The starting design is a nanobody modelled against a largely helical face of the TnpV protein from Eubacteriales. Nothing here was measured: structures and binding effects alike are computational predictions.

Target: MEMTYTEVDGYFYPGLTLPDAEEHRPLGKYGLLWKTYLKRHRPMMYDRLLLVGKLDVHLRKIDALAAEQVDRIIADLAAKEGVDEQLKAADQLRWVGLMNSFKAAAEEQVLREIVYG

Starting nanobody: QVQLQESGGGLVQPGGSLRLSCAASGFTLRYIYMSWVRQAPGEGREWVSDILISGGSTFYADSVKGRFTIARDNVKNTLYLLMDSLKSDDTAVYYCARMGPTLRAALNGEYEHWGQGTQVTVSS

Predicted complex (target, then binder):
């Protein structure tokens, strides 16, 4: 179930949904990778987070932050390469191809930060 | 150069409300992962809430979920924590803290800068 947010004057509110509509989504790939990394390479941190009941929220924060970073890198690449709405309107297939290549590059960069960090 | 200054703390009765502010200078809140962390007397620091760089994702500790709301005003460069239904267990010094701009800093749980803190006291 999605949690919705409403922005007012740069101020974010949870939507009008009830609090018990809380998150049951499986972790995305970045959260899963970070979980595996913590278990293998940072076992004391993993065990501490698990014991105090904060592992799930930590993994979900990393998952969301990594997804935001991917989006930021995509936007930077598109700006640098001049890939915009004009190109989309003029040649949608080429626009899609370029945006997919930016996504692949962005995801590779973010995955390296998770694995090597 | 980088400074974070909390304000809005005080003495309040159980069930009361407060709004904490964290004025940021030396940087813009845009693209910065921000957190509220609190420390009760004689205890370690306890994470309270995060707001991610887009502001579209917020996270809360179970102990405050449904009662506290984190918010950000990018025009005023100020982070907020709206606290409702306060309990005696919420008594603590509240700090705002900024993570570095990289995923690596977040992965390592590293806060680059802390404010000085503001005291919140909830007493019957």
């Amino acid at each position: 179930m999605e949690m919705t947010y409403t922005e007012v004057d740069g101020y974010f509110y949870p939507g009008l949904t009830l609090p018990d509509a809380e998150e049951h989504r499986p972790l995305g790939k970045y959260g899963l990778l970070w979980k595996t990394y913590l278990k293998r390479h940072r076992p004391m941190m993993y065990d501490r987070l698990l014991l105090v009941g904060k592992l799930d929220v930590h993994l979900r924060k990393i998952d969301a932050l990594a997804a935001e970073q991917v989006d930021r890198i995509i936007a930077d690449l598109a700006a640098k390469e001049g890939v915009d709405e004009q190109l989309k309107a003029a040649d949608q297939l080429r626009w899609v191809g370029l945006m997919n290549s930016f996504k692949a590059a962005a995801e590779e960069q973010v995955l390296r930060e998770i694995v090597y960090g | 150069q980088v400074q974070l200054q909390e304000s809005g703390g005080g003495l309040v009765q159980p069930g009361g409300s407060l709004r904490l502010s964290c004025a940021a200078s030396g940087f813009t809140l845009r693209y910065i992962y921000m957190s509220w962390v609190r420390q009760a007397p004689g205890e370690g620091r306890e994470w309270v809430s995060d707001i991610l760089i887009s502001g579209g994702s917020t996270f809360y500790a179970d102990s405050v979920k449904g009662r506290f709301t984190i918010a950000r005003d990018n025009v005023k460069n100020t982070l907020y924590l709206l606290m409702d239904s306060l309990k005696s267990d919420d008594t603590a010094v509240y700090y705002c803290a900024r993570m570095g701009p990289t995923l690596r800093a977040a992965l390592n749980g590293e806060y680059e800068h802390w404010g000085q803190g503001t005291q919140v006291t909830v007493s019957s």

Numbering is sequential along each chain rather than by antibody convention, and residues are the binder's unless marked as the target's. CDR3 supplies two hydrophobic anchors: Leu103 on target Leu65, Ala66, Glu113 and Ile114, and Leu107 on target Trp34, Ile62 and Ile114. In CDR2, Leu52 and Phe59 lie along the target helix from Val57 to Glu68, Asp50 forms a salt bridge with target Lys61, and Ser54 and the Ile53 backbone hydrogen-bond to target Glu68. Framework Trp47 rests on target Val57 and Lys61.

The first step, Ile53→Thr + Leu103→Asp, is predicted to be very harmful to binding. No reliable pose emerges. A carboxylate in leucine's mostly nonpolar site is a likely cause, though the CDR2 edit may contribute.

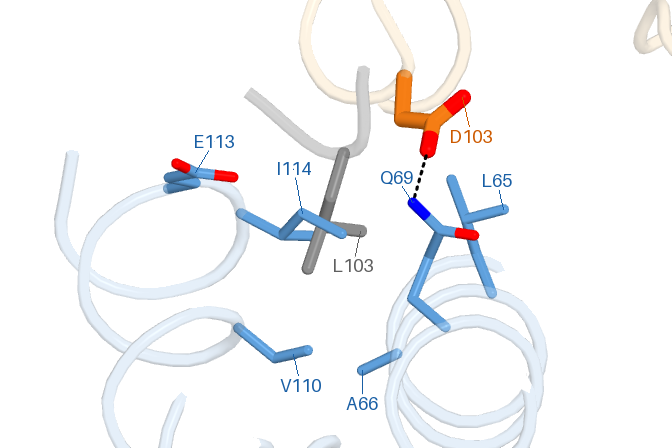
Leu103→Asp, with the old side chain gray, the new one orange, and target residues including Leu65, Ala66 and Ile114 blue. These views use one predicted model apiece and draw its polar contacts as dashes; a bond that most other predictions lack is treated as absent in the text.

Predicted binding after Gly55→Leu + Leu103→Asn + Ala106→Asp is sharply reduced. Again the nanobody cannot be placed with confidence. Leu103 and, faintly, Ala106 both met target Leu65, so polar replacements probably suit this patch poorly.

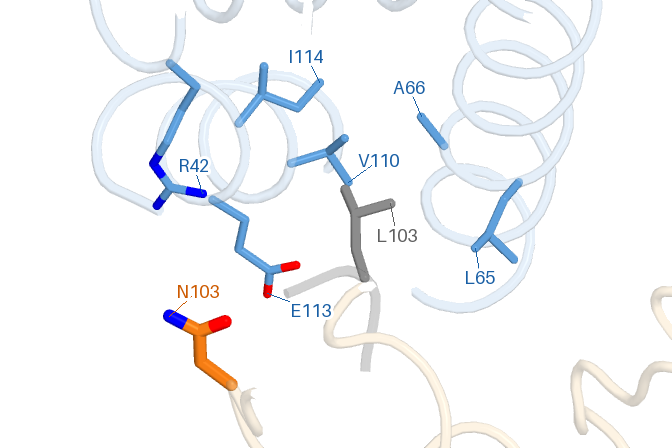
Leu103→Asn, laid onto the earlier design's pose, near target Leu65, Ala66 and Ile114.

Incorporating Arg104→Phe + Leu107→Tyr is expected to reduce affinity. Arg104 only grazed the target's C-terminal end, whereas Leu107 was an anchor. Tyrosine may fit awkwardly beside target Trp34, but there is no dependable pose to check.

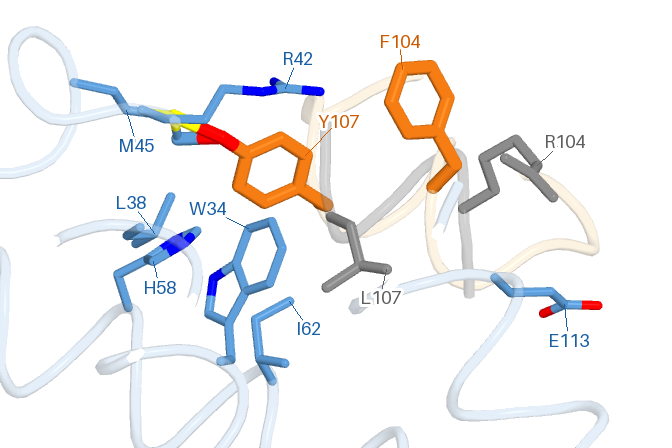
Arg104→Phe + Leu107→Tyr, with target Trp34, Ile62 and Glu113.

For Ser57→Asn + Leu107→Ile, the model expects binding to rise, making this the running best. Serine merely brushed target Ala64 and Glu68; the longer asparagine packs against both and hydrogen-bonds to the glutamate. Ile107 keeps target Trp34 and Ile62 but releases Ile114, and in the shifted pose the Leu103 backbone bonds to target Glu113. Either edit could be responsible.

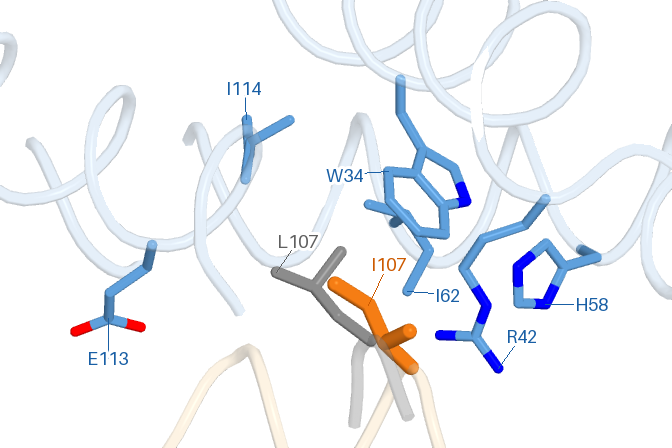
Leu107→Ile among target Trp34, Ile62 and Ile114.

Ala105→Ser + Ile107→Leu is predicted to harm binding. Position 105 makes no lasting contact either way. Leucine regains target Ile114, but the pose moves, taking Tyr31 off target Arg72 and costing Ile53 its packing on target Leu65 and Glu68. Side-chain shape at 107 may govern how the other loops sit.

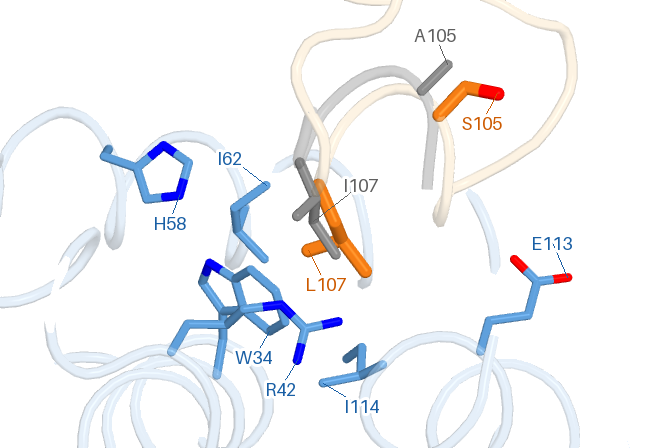
Ala105→Ser + Ile107→Leu, with target Trp34, Ile62 and Ile114.

After Asp50→Trp + Thr58→Met, computed binding is greatly reduced. No convincing pose remains. Thr58 had no stable partner, so suspicion falls on replacing the countercharge to target Lys61 with a bulky neutral ring.

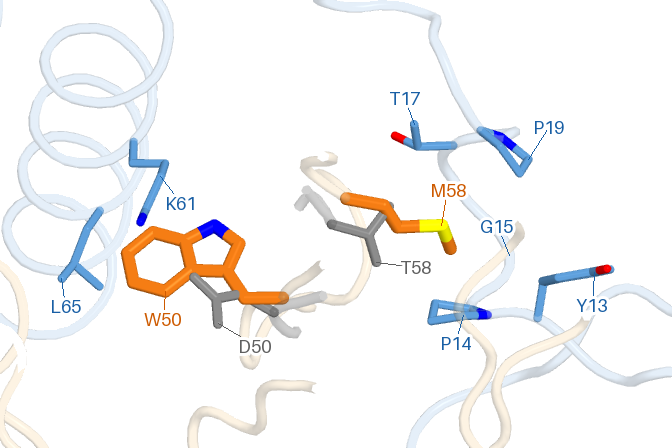
Asp50→Trp + Thr58→Met, with target Tyr13, Pro14, Lys61 and Leu65.

Introducing Gly55→His + Gly56→Leu + Ile107→Tyr lowers predicted affinity. Neither new CDR2 side chain engages the target. Tyrosine still meets target Trp34 and Ile62, so a ring can be accommodated, but the nanobody shifts: Trp47 leaves target Lys61, and Ser54 loses a hydrogen bond to target Glu68.

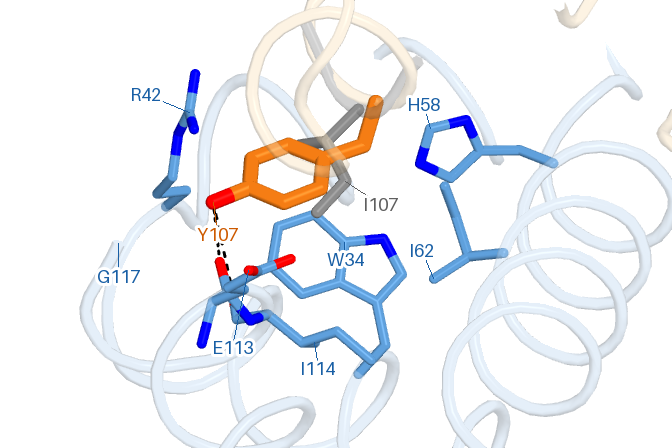
Ile107→Tyr beside target Trp34 and Ile62.

With Ser54→Lys + Phe59→Lys + Leu103→Ile, the model expects binding to fall steeply. The pose becomes uncertain. The lysines replace a small hydrogen-bond donor to target Glu68 and a ring lying against target Arg60 and Lys61, where positive charge is probably repelled. The conservative edit at 103 cannot be judged separately.

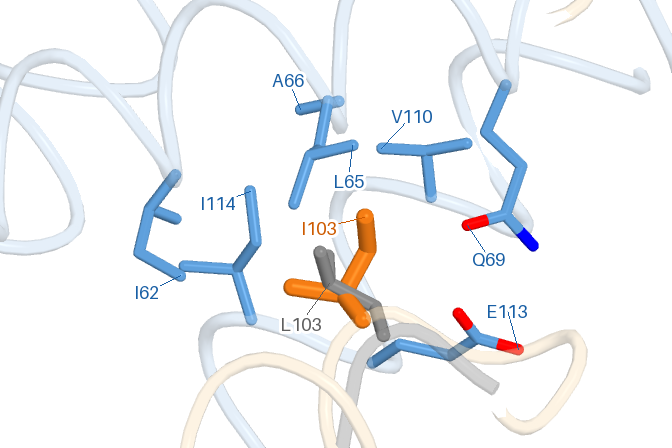
Leu103→Ile among target Leu65, Ala66, Glu113 and Ile114.

Tyr31→Asp + Gly56→Tyr + Asn57→Ser is computed to be detrimental. Aspartate hardly reaches target Arg72, where the tyrosine ring rested, despite their opposite charges. Serine gives up the hydrogen bond to target Glu68, Ile53 loses packing, and Tyr56 finds no partner to compensate.

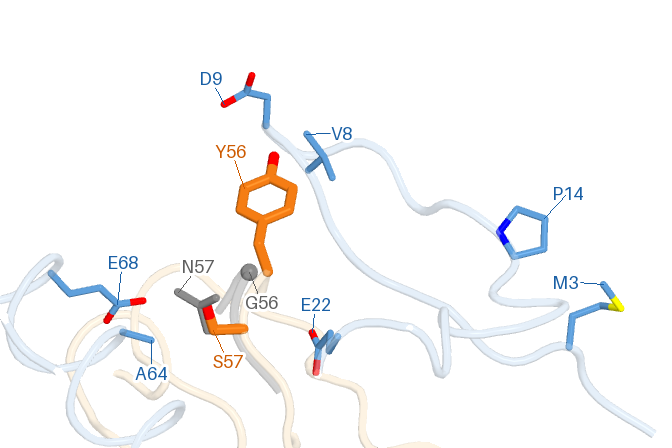
Gly56→Tyr + Asn57→Ser, with target Glu22, Ala64 and Glu68.

Modelled binding after Phe59→Glu + Ile107→Phe is much weaker. Without a trustworthy pose I can only infer why: glutamate removes the aromatic cover over target Val57, Arg60, Lys61 and Ala64, while phenylalanine may be too bulky to sit as isoleucine did.

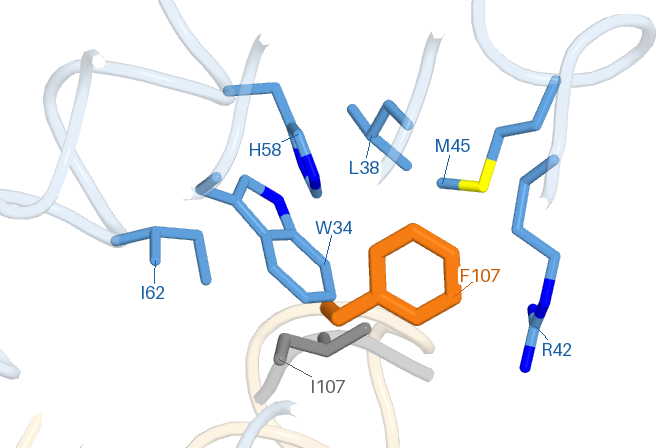
Ile107→Phe near target Trp34, Met45 and Ile62.

Incorporating Gly55→Arg + Ala106→Leu + Asn108→Arg is predicted to boost affinity, and all three pass into the running best. Where glycine offered no contact, Arg55 lies on target Ala67 and Glu68 and forms salt bridges with target Glu68 and Asp71. Leu106 extends onto target Lys61, Ile62 and Leu65, while Arg108 only skims target Gly117. The pose adjusts, bringing Tyr33 onto target Lys61 and Tyr31 onto target Glu68, at the cost of some Leu52 and Ile53 contacts. Charge pairing is an attractive explanation, though it is not isolated.

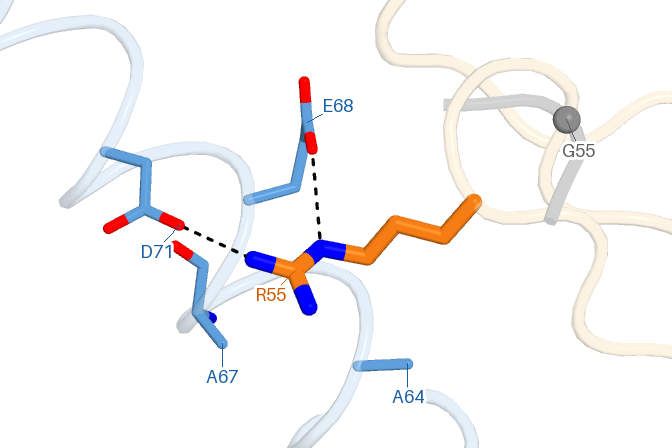
Gly55→Arg beside target Ala67, Glu68 and Asp71.

For Ile32→Gly + Leu106→Ala, the model expects binding to rise, and this becomes the running best. Ile32 had no steady contact, but Gly32 hydrogen-bonds through its backbone to target Glu68, perhaps because glycine lets CDR1 relax. As the pose shifts, Leu52 returns to that glutamate and Arg55 loses its bridge to it. Alanine surrenders most of the packing at 106, apparently an affordable loss.

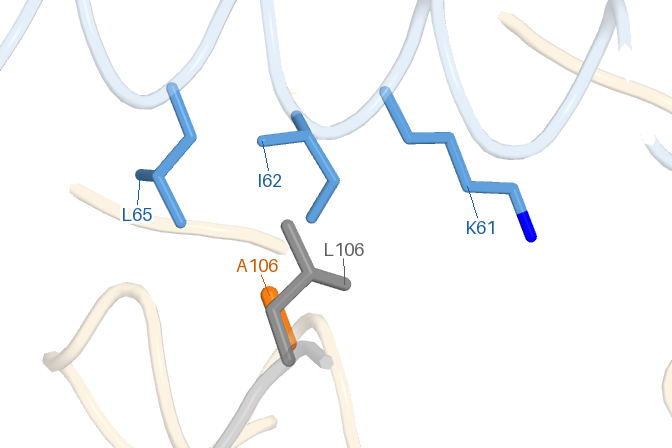
Leu106→Ala facing target Lys61, Ile62 and Leu65.

Leu103→Ile + Ala106→Leu is predicted to be of little consequence, so the running best stands. Isoleucine preserves leucine's contacts and adds target Ile62, while Leu106 recovers its earlier packing. The extra contacts bring no evident gain, but this tolerance suggests the lysines were the trouble when Ile103 appeared before.

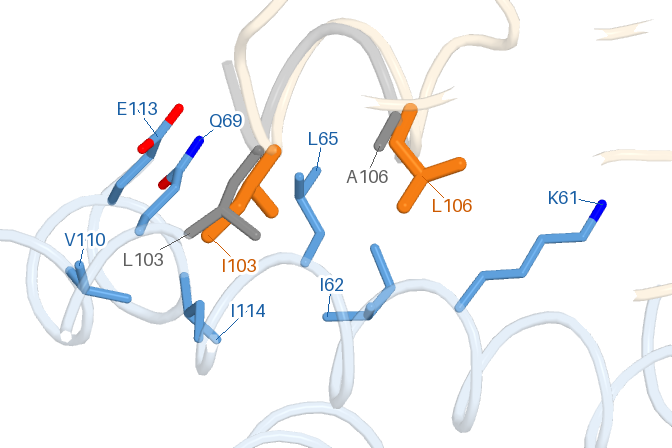
Leu103→Ile + Ala106→Leu, with target Lys61, Ile62, Leu65 and Ile114.

Predicted binding after Gly56→Leu + Ile107→Leu is reduced. Position 56 remains unengaged. Leu107 holds target Trp34 and Ile62 but loses Gly117, and the pose shifts, breaking the Leu103 backbone bond to target Glu113. Both returns to leucine now point toward a preference for isoleucine, although each carried a second edit.

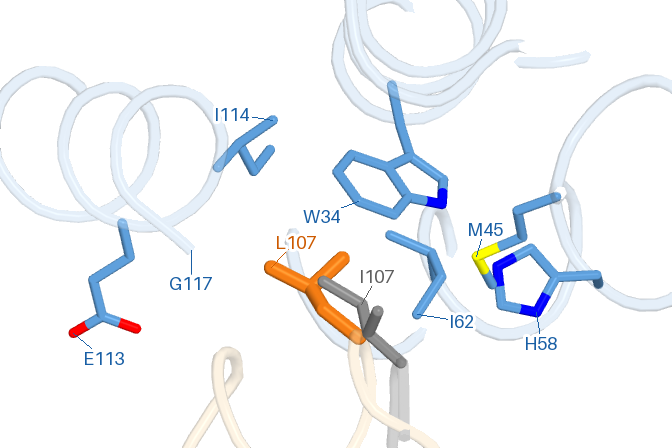
Ile107→Leu among target Trp34, Ile62 and Gly117.

Introducing Phe59→Val + Ile107→Val is expected to lower affinity. Both positions stay hydrophobic but lose reach. Val59 keeps target Val57 and Lys61 while dropping Glu22 and Arg60, and Val107 falls short of target Gly117. Asn57, which bonds to target Glu22 in the running best, loses that partner, and Trp47 comes off target Lys61.

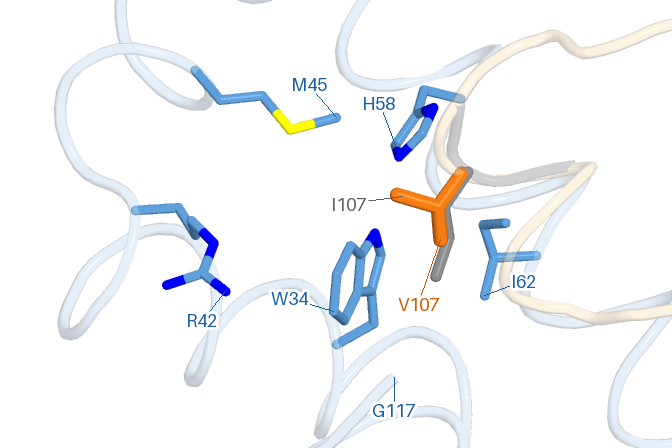
Ile107→Val near target Trp34, Ile62 and Gly117.

For Ser54→Ile + Arg55→Asn, the model expects a large fall in binding. Isoleucine still touches target Glu68 but has no hydroxyl to bond with it. The shorter, neutral asparagine disengages, forfeiting the salt bridge to target Asp71. The pose moves, and Trp47 and Leu52 lose packing too, which suggests these polar contacts help seat CDR2.

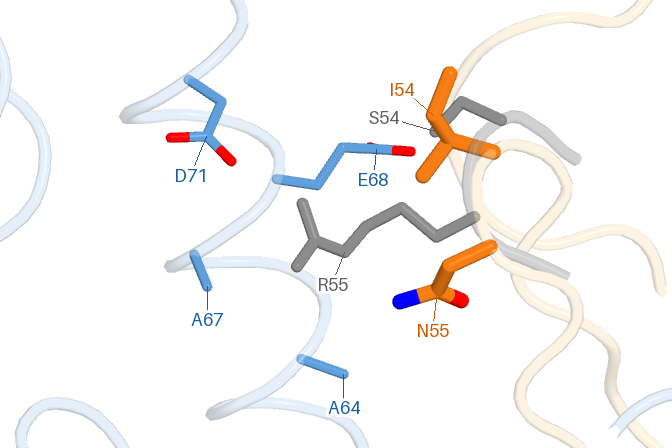
Ser54→Ile + Arg55→Asn, with target Ala67, Glu68 and Asp71.

Met99→Leu + Ala106→Leu is computed to make little difference and is not kept. Neither residue at 99 engages the target. Leu106 again covers target Lys61, Ile62 and Leu65, and Asp50 and Leu103 gain packing; the contacts do not explain why no benefit follows.

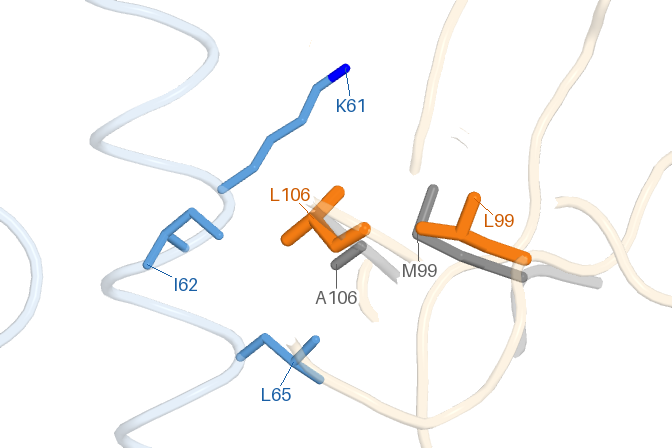
Met99→Leu + Ala106→Leu, with target Lys61, Ile62 and Leu65.

The best design in the series carries Ile32→Gly + Gly55→Arg + Ser57→Asn + Leu107→Ile + Asn108→Arg. It ranks far above the start in predicted binding, with a confidently modelled interface.

Final nanobody: QVQLQESGGGLVQPGGSLRLSCAASGFTLRYGYMSWVRQAPGEGREWVSDILISRGNTFYADSVKGRFTIARDNVKNTLYLLMDSLKSDDTAVYYCARMGPTLRAAIRGEYEHWGQGTQVTVSS

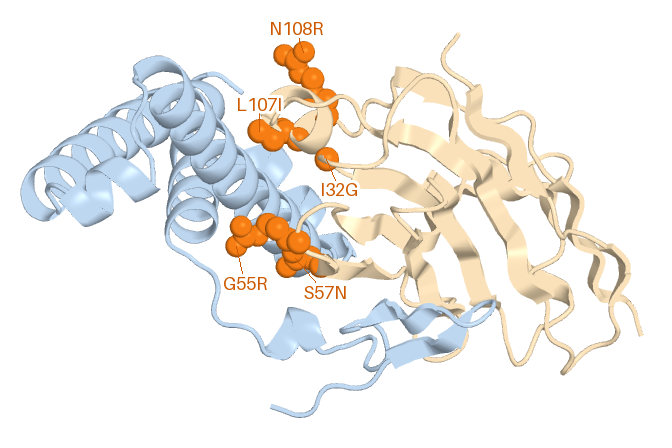
The whole final complex, with the target pale blue, the binder pale orange, and side chains that differ from the start as orange spheres.

The predictions favor a binder that meets this target's hydrophobic patch with aliphatic side chains: leucine or isoleucine at 103 over target Leu65 and Ile114, and isoleucine at 107 against target Trp34 and Ile62. Position 106 appears to accept alanine or leucine. Around target Lys61, they favor the Asp50 countercharge surrounded by aromatic Tyr33, Trp47 and Phe59, with Leu52 farther along the helix. The target's acidic residues call for donors and positive charge: Ser54 and the Gly32 backbone for target Glu68, Asn57 for target Glu22, and Arg55 for target Asp71.

Since the edits came in groups, these individual preferences are inferences. On that footing, the predictions argue against polar residues at 103, aromatic or shortened ones at 107, charged or small ones at 59, and any replacement that strips the polar contacts from 50, 54 or 55.